Antibody variants against Variovorax paradoxus phosphoribosyl-ATP pyrophosphatase

The starting design is an antibody Fv that sits across helices and an adjoining loop of phosphoribosyl-ATP pyrophosphatase from Variovorax paradoxus. All structures and binding effects here are computed estimates, and none has been tested by experiment.

Target sequence: MTATVNTSDALARLAAVIESRLPARGGDPDKSYVARLLHKGPDAFLKKIGEEATEVVMAAKDADHGGDRTKIVNEVADLWFHTMVALAHYGFSPGEVIAELERREGTSGIEEKALRKAQAREASND

Starting design: VH: QVQLVQSGAEVKKPGASVKVSCKASGYTFTYYSIHWVRQAPGQGLEWMGYISDYFGELKYNEKFKGKATMTSDTSASTAYMELSSLRSDDTAVYYCARGYFVLFALDYWGQGTTVTVSS VL: DIVMTQSPSTLSASVGDRVTITCKASQSIDFLLAWYQQKPGKAPKLLISDASRLQSGVPSRFSGSGSGTEFTLTISSLQPDDFATYFCQQAFETPLTFGQGTKLEIK

The predicted pose of the binder on its target:
Amino acid sequence: MTATVNTSDALARLAAVIESRLPARGGDPDKSYVARLLHKGPDAFLKKIGEEATEVVMAAKDADHGGDRTKIVNEVADLWFHTMVALAHYGFSPGEVIAELERREGTSGIEEKALRKAQAREASND
Amino acid sequence: QVQLVQSGAEVKKPGASVKVSCKASGYTFTYYSIHWVRQAPGQGLEWMGYISDYFGELKYNEKFKGKATMTSDTSASTAYMELSSLRSDDTAVYYCARGYFVLFALDYWGQGTTVTVSS
Amino acid sequence: DIVMTQSPSTLSASVGDRVTITCKASQSIDFLLAWYQQKPGKAPKLLISDASRLQSGVPSRFSGSGSGTEFTLTISSLQPDDFATYFCQQAFETPLTFGQGTKLEIK
Repeated sequence: MTATVNTSDALARLAAVIESRLPARGGDPDKSYVARLLHKGPDAFLKKIGEEATEVVMAAKDADHGGDRTKIVNEVADLWFHTMVALAHYGFSPGEVIAELERREGTSGIEEKALRKAQAREASND
Repeated sequence: QVQLVQSGAEVKKPGASVKVSCKASGYTFTYYSIHWVRQAPGQGLEWMGYISDYFGELKYNEKFKGKATMTSDTSASTAYMELSSLRSDDTAVYYCARGYFVLFALDYWGQGTTVTVSS
Repeated sequence: DIVMTQSPSTLSASVGDRVTITCKASQSIDFLLAWYQQKPGKAPKLLISDASRLQSGVPSRFSGSGSGTEFTLTISSLQPDDFATYFCQQAFETPLTFGQGTKLEIK
């Protein structure tokens, strides 16, 4: 993605496009590849996730042995795309994944800080 | 910098064939689709189809099945469209344009190739 | 096929005017609508995708709105460079289809 669009905006845009092609939204499997994946059901896009994860590993190994390093970015993008299809099928968005990752970063710091405050309050009340 | 550079203008007689090329640069060719759009003189835009090597997708507008053949050469980052059995009503400017295959907005366009069919 | 109908076909306006071009789809296309500008002898240029998302490098006087079946392109203060033909295009499904175009002319 370019410097003019942050990563969160790009993922949200792609997720919205994928969601617009859900069966409930009128996506036609004969007229859109995304709609076809969503209509085929979970085995189709879940298989793609496994395949693309393997392609990421292979692209990394190729890069370590003189292969094209940009293939890594491309295969990760493919993996992300198919995981976003899965998210849409199960009623989730990439924004929820981003929020979960942010929660883990902030929660570990906030959770630790809150725990220390709770422990200090217990000690002073005793 | 993304660029699509098309082959030059062509003048053909009815019944001949023409092959238009579209050379892409400035991006990873295989992760985007190439669409072909025609514009007859003084007319609007008409989508002809697209090719995406990444997903093995090749889709034609039903109007152009049998008339147009789209191919690509990934090693040369070049898409091709061949028109067969040319008729005078095939006279048009033919554009190639890029889209990410799941996004059907066409963000970069070639300069166009004028194909003139006259006897 | 999804039919896209633009109105008006021709629009005469002066520099500084606010202009609005309308595009109607024959069925819901959700928000999946693109707008293009085309000047004589030139390729179309993408202005807006996803009904309202302005492309990089496009002046902010251009804006888009709408969803479902009705969409608008607005130029808030017309500049000399804006006299061109404008096309909408549904990006929902194949075959991709364009509106017939709106020619914006100097008054």

Numbering is sequential along each chain. Antibody residues are marked heavy or light, and unmarked residues belong to the target.

In CDR-H3, heavy F101, V102 and L103 cover a hydrophobic patch formed by the target's V17, V34 and F81. In CDR-H2, heavy Y54 hydrogen-bonds to D78 and heavy F55 lies against Y33 and F81. The light chain follows the helix from R13 to R21 and holds the loop at K31. This is the first working design, and each design is made from and compared with the working design of the moment.

What does heavy F55W/E57S with light E93M do? Prediction: computed binding goes down sharply, and the set is dropped. It removes the salt bridges from heavy E57 to R36 and light E93 to K31 while enlarging the ring beside Y33. Any of these could matter, but the complex is modelled too uncertainly to show new contacts.

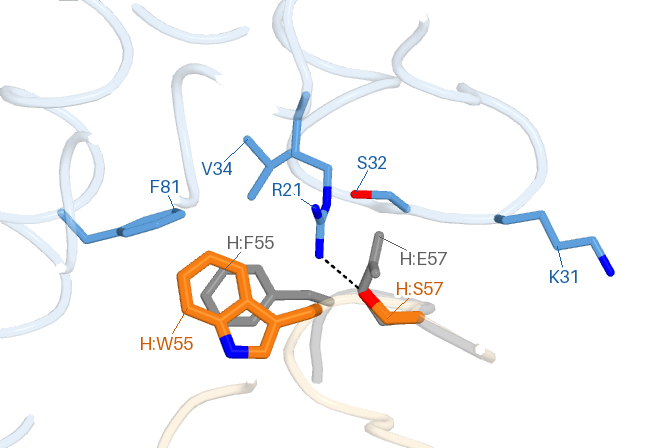
Heavy F55W/E57S near target S32, V34 and F81, with the old binder overlaid on the new pose, old side chains gray, new ones orange and target residues blue. These views use one predicted model apiece and draw its polar contacts as dashes; only those that persist from model to model count as bonds in the text.

How does light R53I fare? Prediction: it is probably harmful and is not kept. The CDR-L2 arginine rests against R13 despite their like charges. Isoleucine would remove that repulsion, but the model gives no reliable placement to explain the result.

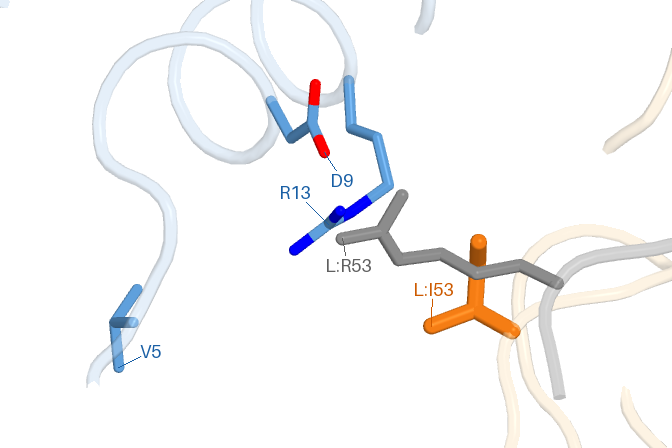
Light R53I near target V5, D9 and R13.

What follows from heavy F104Y with light D30T/F92L? Prediction: computed binding holds about level, and the working design stays. Heavy 104 trades contact with R21 for a hydrogen bond to the Y33 backbone, and the light L92 backbone bonds to R21. Light T30 still touches S20 but loses the salt bridge to R25, perhaps offsetting those gains.

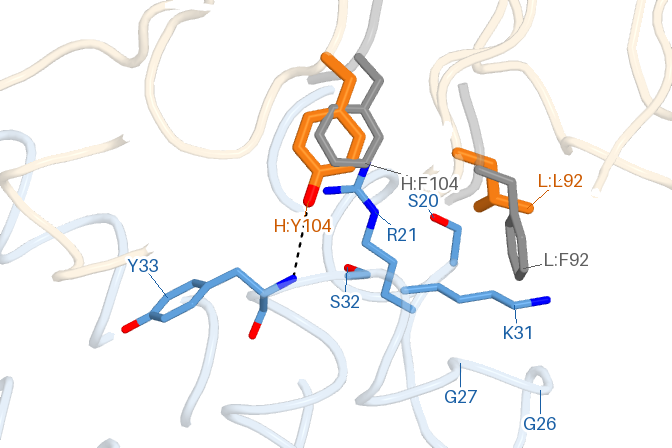
Light F92L and heavy F104Y near target S20, R21 and Y33.

What about heavy L103Y alone? Prediction: computed binding goes up greatly, making this the working design. Leucine touches V17, whereas tyrosine spans R13 and V17, and heavy F101 now reaches L14. The larger ring plausibly covers this helix face better.

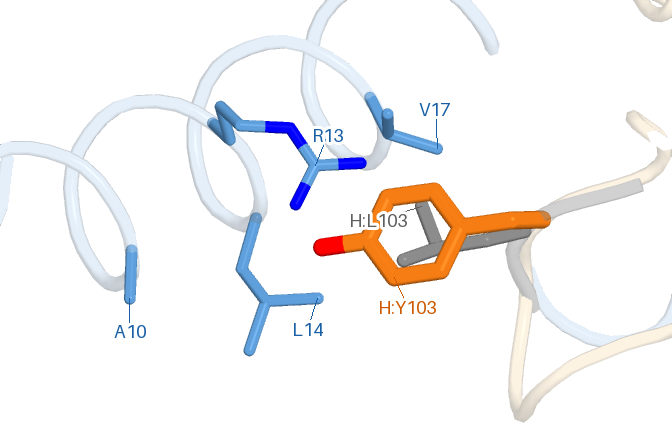
Heavy L103Y near target R13, L14 and V17.

How does heavy Y103T/F104Y with light D30I compare? Prediction: the set is helpful and is carried forward. Heavy T103 keeps V17 but gives up R13, while the new hydroxyl of heavy Y104 bonds to the Y33 backbone. Light 30 leaves S20 and R25 for nonpolar contact with V17. The whole antibody also shifts, so no single substitution can take the credit.

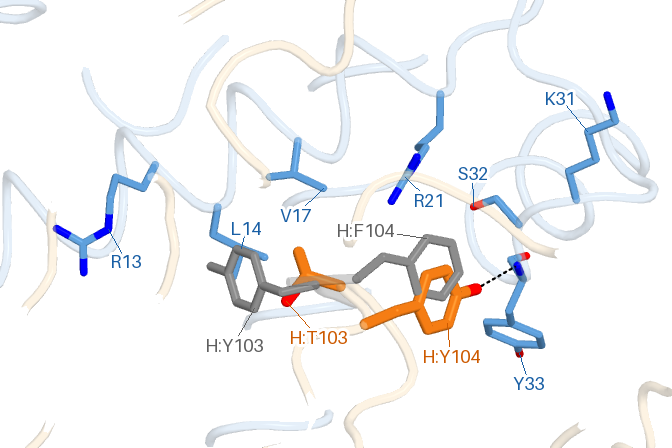
Heavy Y103T/F104Y near target V17, R21 and Y33.

What happens with light F31L/R53W/T94Y? Prediction: computed binding goes down steeply, and none is kept. Beforehand, light F31 covers R13, A16 and V17, light R53 touches R13, and light T94 hydrogen-bonds to the K31 backbone. Lost packing or added bulk could be responsible, but the variant cannot be placed with confidence.

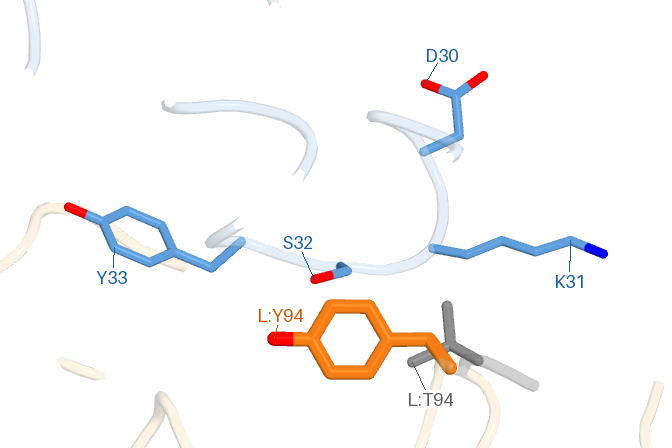
Light T94Y near target D30, K31, S32 and Y33.

Where does heavy F101I/Y104F with light I30H lead? Prediction: the set is very harmful and is discarded. Heavy 101 keeps F81 but loses Y33, and heavy 104, lacking its hydroxyl, rests on S32 instead of bonding to Y33. Light 30 moves from V17 to S20 and the R25 backbone. A looser hold around Y33 is one possible cause.

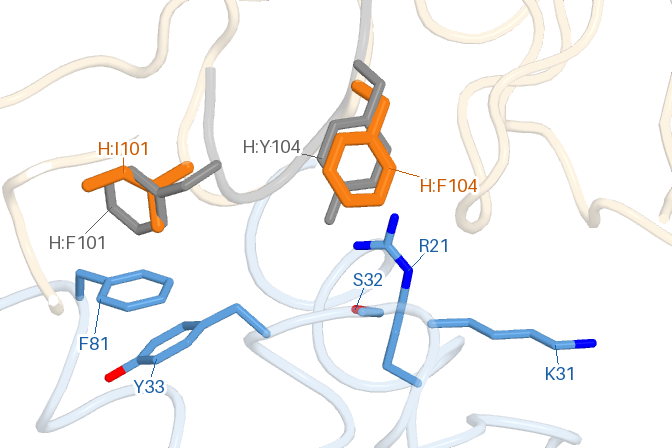
Heavy F101I/Y104F near target S32, Y33 and F81.

And heavy F101I/T103Y with light I30H? Prediction: computed binding is about unchanged, so the working design stands. Heavy I101 now keeps Y33 and loses F81, heavy Y103 adds L14 to V17, and light H30 leaves V17 to hydrogen-bond with S20 and R25. This design differs from the previous one only in having tyrosines at heavy 103 and 104, suggesting that one or both make the other substitutions tolerable.

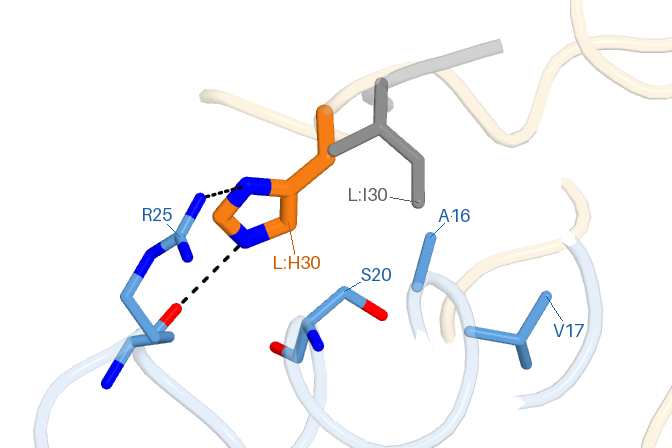
Light I30H near target V17, S20 and R25.

What is the effect of heavy Y54K/F101I/T103Y? Prediction: computed binding goes up, and all three enter the working design. Where tyrosine bonds to D78, heavy K54 forms salt bridges with E52, E55, E75 and D78. Heavy I101 retains Y33 without F81, and heavy 103 moves from V17 to L14. A flexible cation suits this acidic cluster and is a likely contributor, although it is not tested alone.

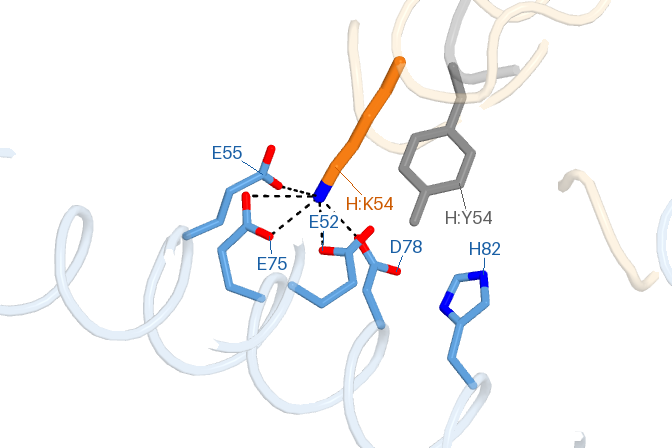
Heavy Y54K near target E52, E55, E75 and D78.

What does heavy F55W do by itself? Prediction: it is harmless but brings no gain, and is not adopted. The larger ring keeps Y33 and adds D78, F81 and H82, while heavy K54 loses E52 and E55. The extra packing may come at the cost of charge pairing.

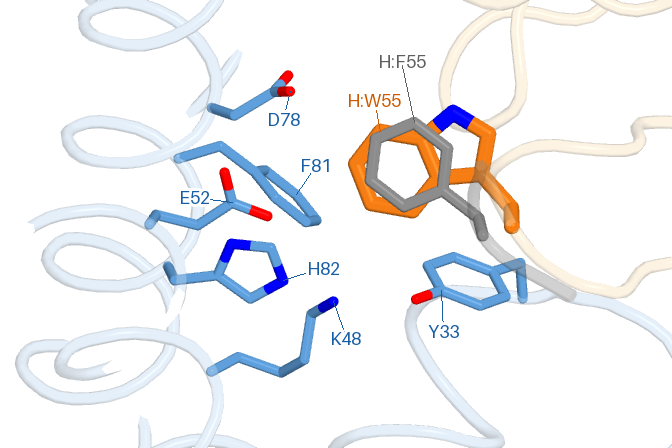
Heavy F55W near target Y33, D78, F81 and H82.

How does heavy I101F with light R53S/F92Y turn out? Prediction: computed binding goes down, and the set is left behind. Heavy F101 regains F81, light S53 scarcely reaches R13, and light Y92 holds R21 as phenylalanine does. Heavy K54 loses E55, but that also happens in harmless designs, so the contacts do not explain the decline.

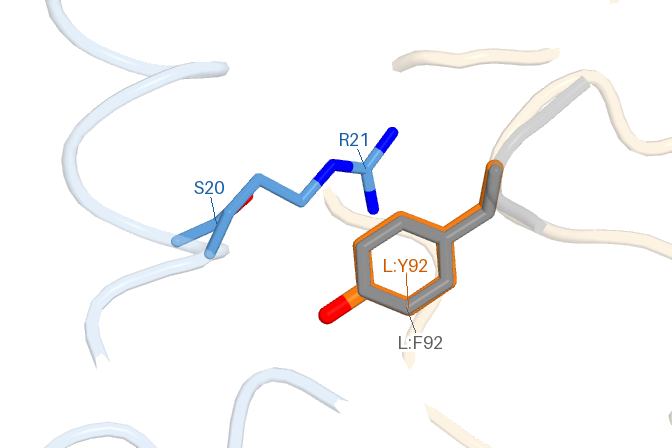
Light F92Y near target S20 and R21.

What comes of heavy Y31L? Prediction: computed binding barely moves, and tyrosine stays. Leucine maintains this CDR-H1 contact with N74 but gives up packing and a hydrogen bond with E75, which therefore seem dispensable.

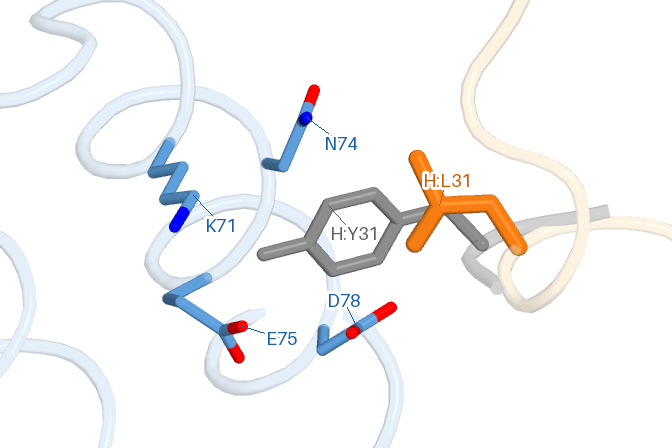
Heavy Y31L near target N74 and E75.

What of heavy K54R with light I30T/R53S? Prediction: the set is harmless, leaving the working design as it is. Heavy R54 pairs with the same acids as lysine, suggesting that either cation serves. Light 30 loses only marginal contacts, and light S53 removes the like charge beside R13 without evident benefit.

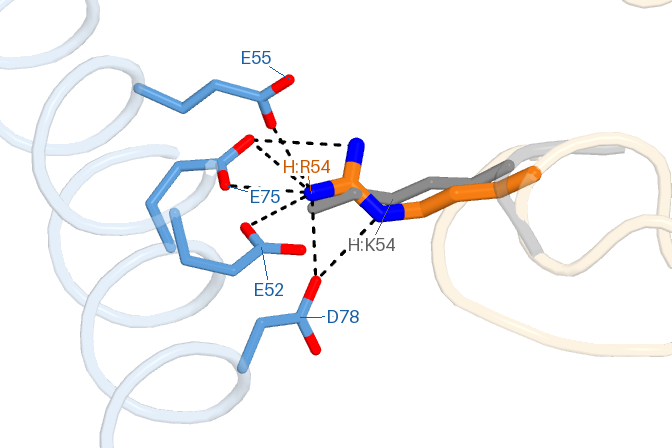
Heavy K54R near target E52, E55, E75 and D78.

How does heavy Y50Q/Y103E with light D50Q perform? Prediction: computed binding stays about the same, and none is retained. Heavy 50 has little contact to lose, heavy E103 gives up L14, and light Q50 replaces a salt bridge to R13 with a hydrogen bond. New contacts, including heavy I101 against F81, may compensate.

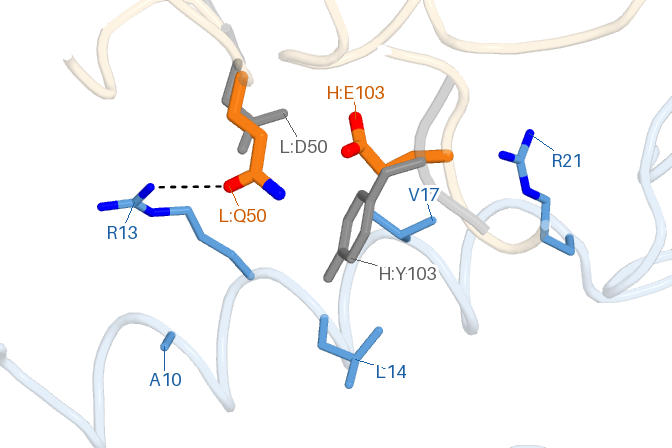
Heavy Y103E and light D50Q near target R13, L14 and R21.

What results from heavy Y31T/F55Y/Y100D? Prediction: the combination is harmless, though not carried forward. Heavy T31 keeps N74 but loses E75, heavy Y55 stays on Y33 and adds a hydrogen bond to D78, and heavy 100 loses a faint contact with D78. These small exchanges appear to balance.

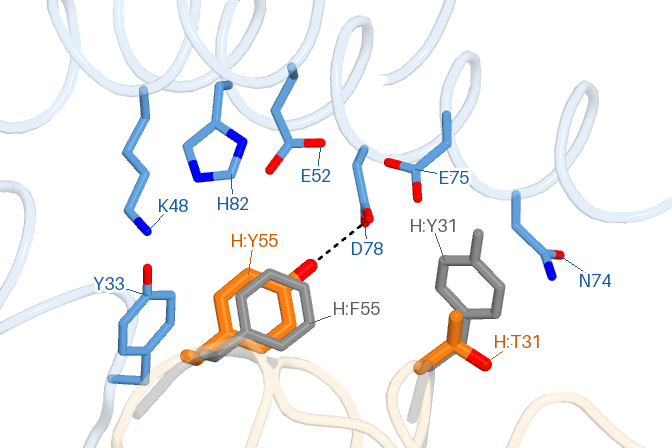
Heavy Y31T/F55Y near target Y33, N74, E75 and D78.

How does the interface respond to light T94E? Prediction: computed binding is essentially level, and threonine remains. The bond between this CDR-L3 backbone and the K31 backbone survives, and glutamate adds a salt bridge to R36. Exposed charge pairs often yield little because both partners must shed water, which may apply here.

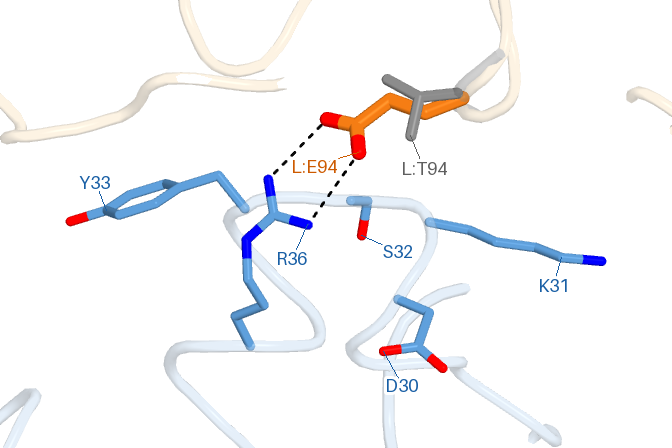
Light T94E near target K31 and R36.

What does light F31Y bring? Prediction: it is harmless, with no advantage that would displace phenylalanine. The CDR-L1 ring stays on R13 and gains a hydrogen bond to its backbone but leaves A16 and V17, apparently an even trade.

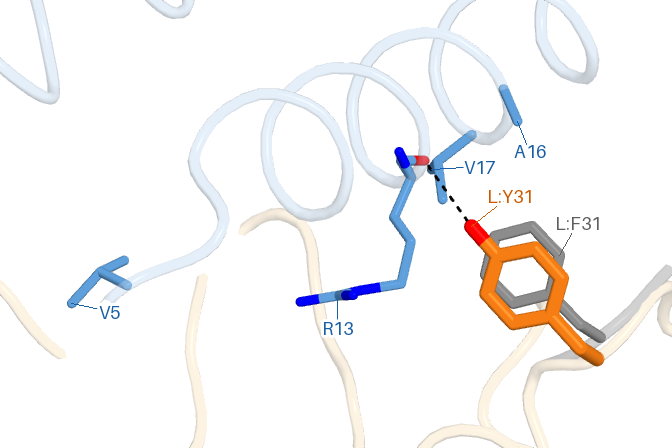
Light F31Y near target R13, A16 and V17.

And heavy V102I? Prediction: computed binding shows little change, so valine stays. Isoleucine keeps V34 and F81 and reaches L14, but heavy Y103 loses L14. The contact seems simply to pass between neighbours.

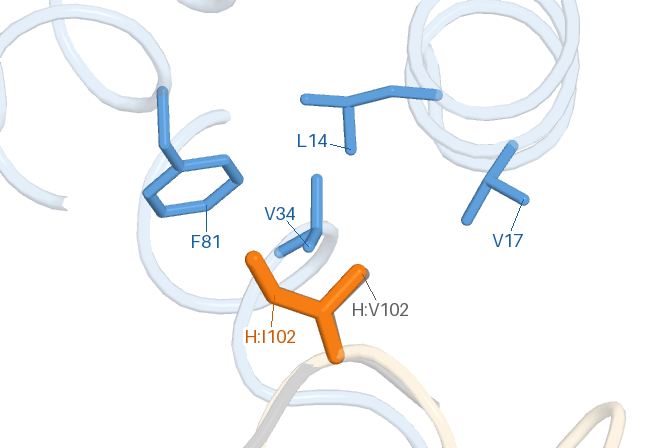
Heavy V102I near target L14, V34 and F81.

What happens with heavy Y100P/I101L/Y103E? Prediction: the set is slightly harmful and is not taken up. Heavy P100 has no lasting target contact, heavy L101 still meets Y33, and heavy E103 loses L14 and only grazes V17. That glutamate is tolerated in an earlier set, so proline's constraint on the loop may contribute, but the causes cannot be separated.

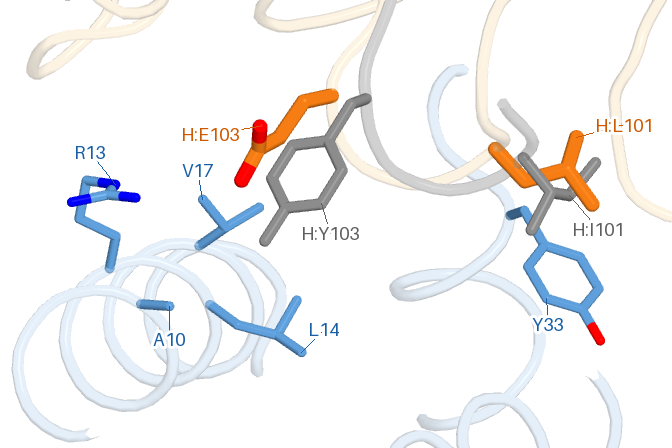
Heavy I101L/Y103E near target L14, V17 and Y33.

The best design overall carries heavy Y54K/F101I/L103Y/F104Y and light D30I. Its computed binding is far above that of the start, and its interface is modelled with confidence.

Final design: VH: QVQLVQSGAEVKKPGASVKVSCKASGYTFTYYSIHWVRQAPGQGLEWMGYISDKFGELKYNEKFKGKATMTSDTSASTAYMELSSLRSDDTAVYYCARGYIVYYALDYWGQGTTVTVSS VL: DIVMTQSPSTLSASVGDRVTITCKASQSIIFLLAWYQQKPGKAPKLLISDASRLQSGVPSRFSGSGSGTEFTLTISSLQPDDFATYFCQQAFETPLTFGQGTKLEIK

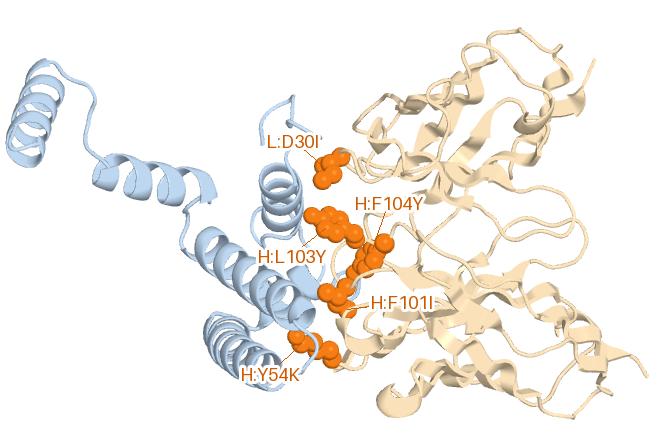
The final complex, with the target pale blue, the antibody pale orange and side chains that differ from the start as orange spheres.

The predictions favor a cation at heavy 54, lysine or arginine, facing E52, E55, E75 and D78. They also favor nonpolar cover across the site: a ring at heavy 55 and a hydrophobic side chain at heavy 101 against Y33, valine or isoleucine at heavy 102 against V34 and F81, and a ring at light 31 on the R13 helix. Tyrosine in place of leucine at heavy 103 is the only isolated gain, though other residues serve there in combination. Tyrosine at heavy 104 is a reasonable choice, but its bond to Y33 comes and goes.

Around this core, the favored designs keep heavy E57 paired with R36, light E93 paired with K31, and the light 94 backbone bonded to K31. The predictions argue against the combinations that strip those acids, shrink light 31 while enlarging light 53 and 94, or loosen heavy 101 and 104 from Y33 together. No design replacing light R53 improves computed binding, despite its like-charged neighbour, and an added contact tends to bring little when another residue loses one in exchange.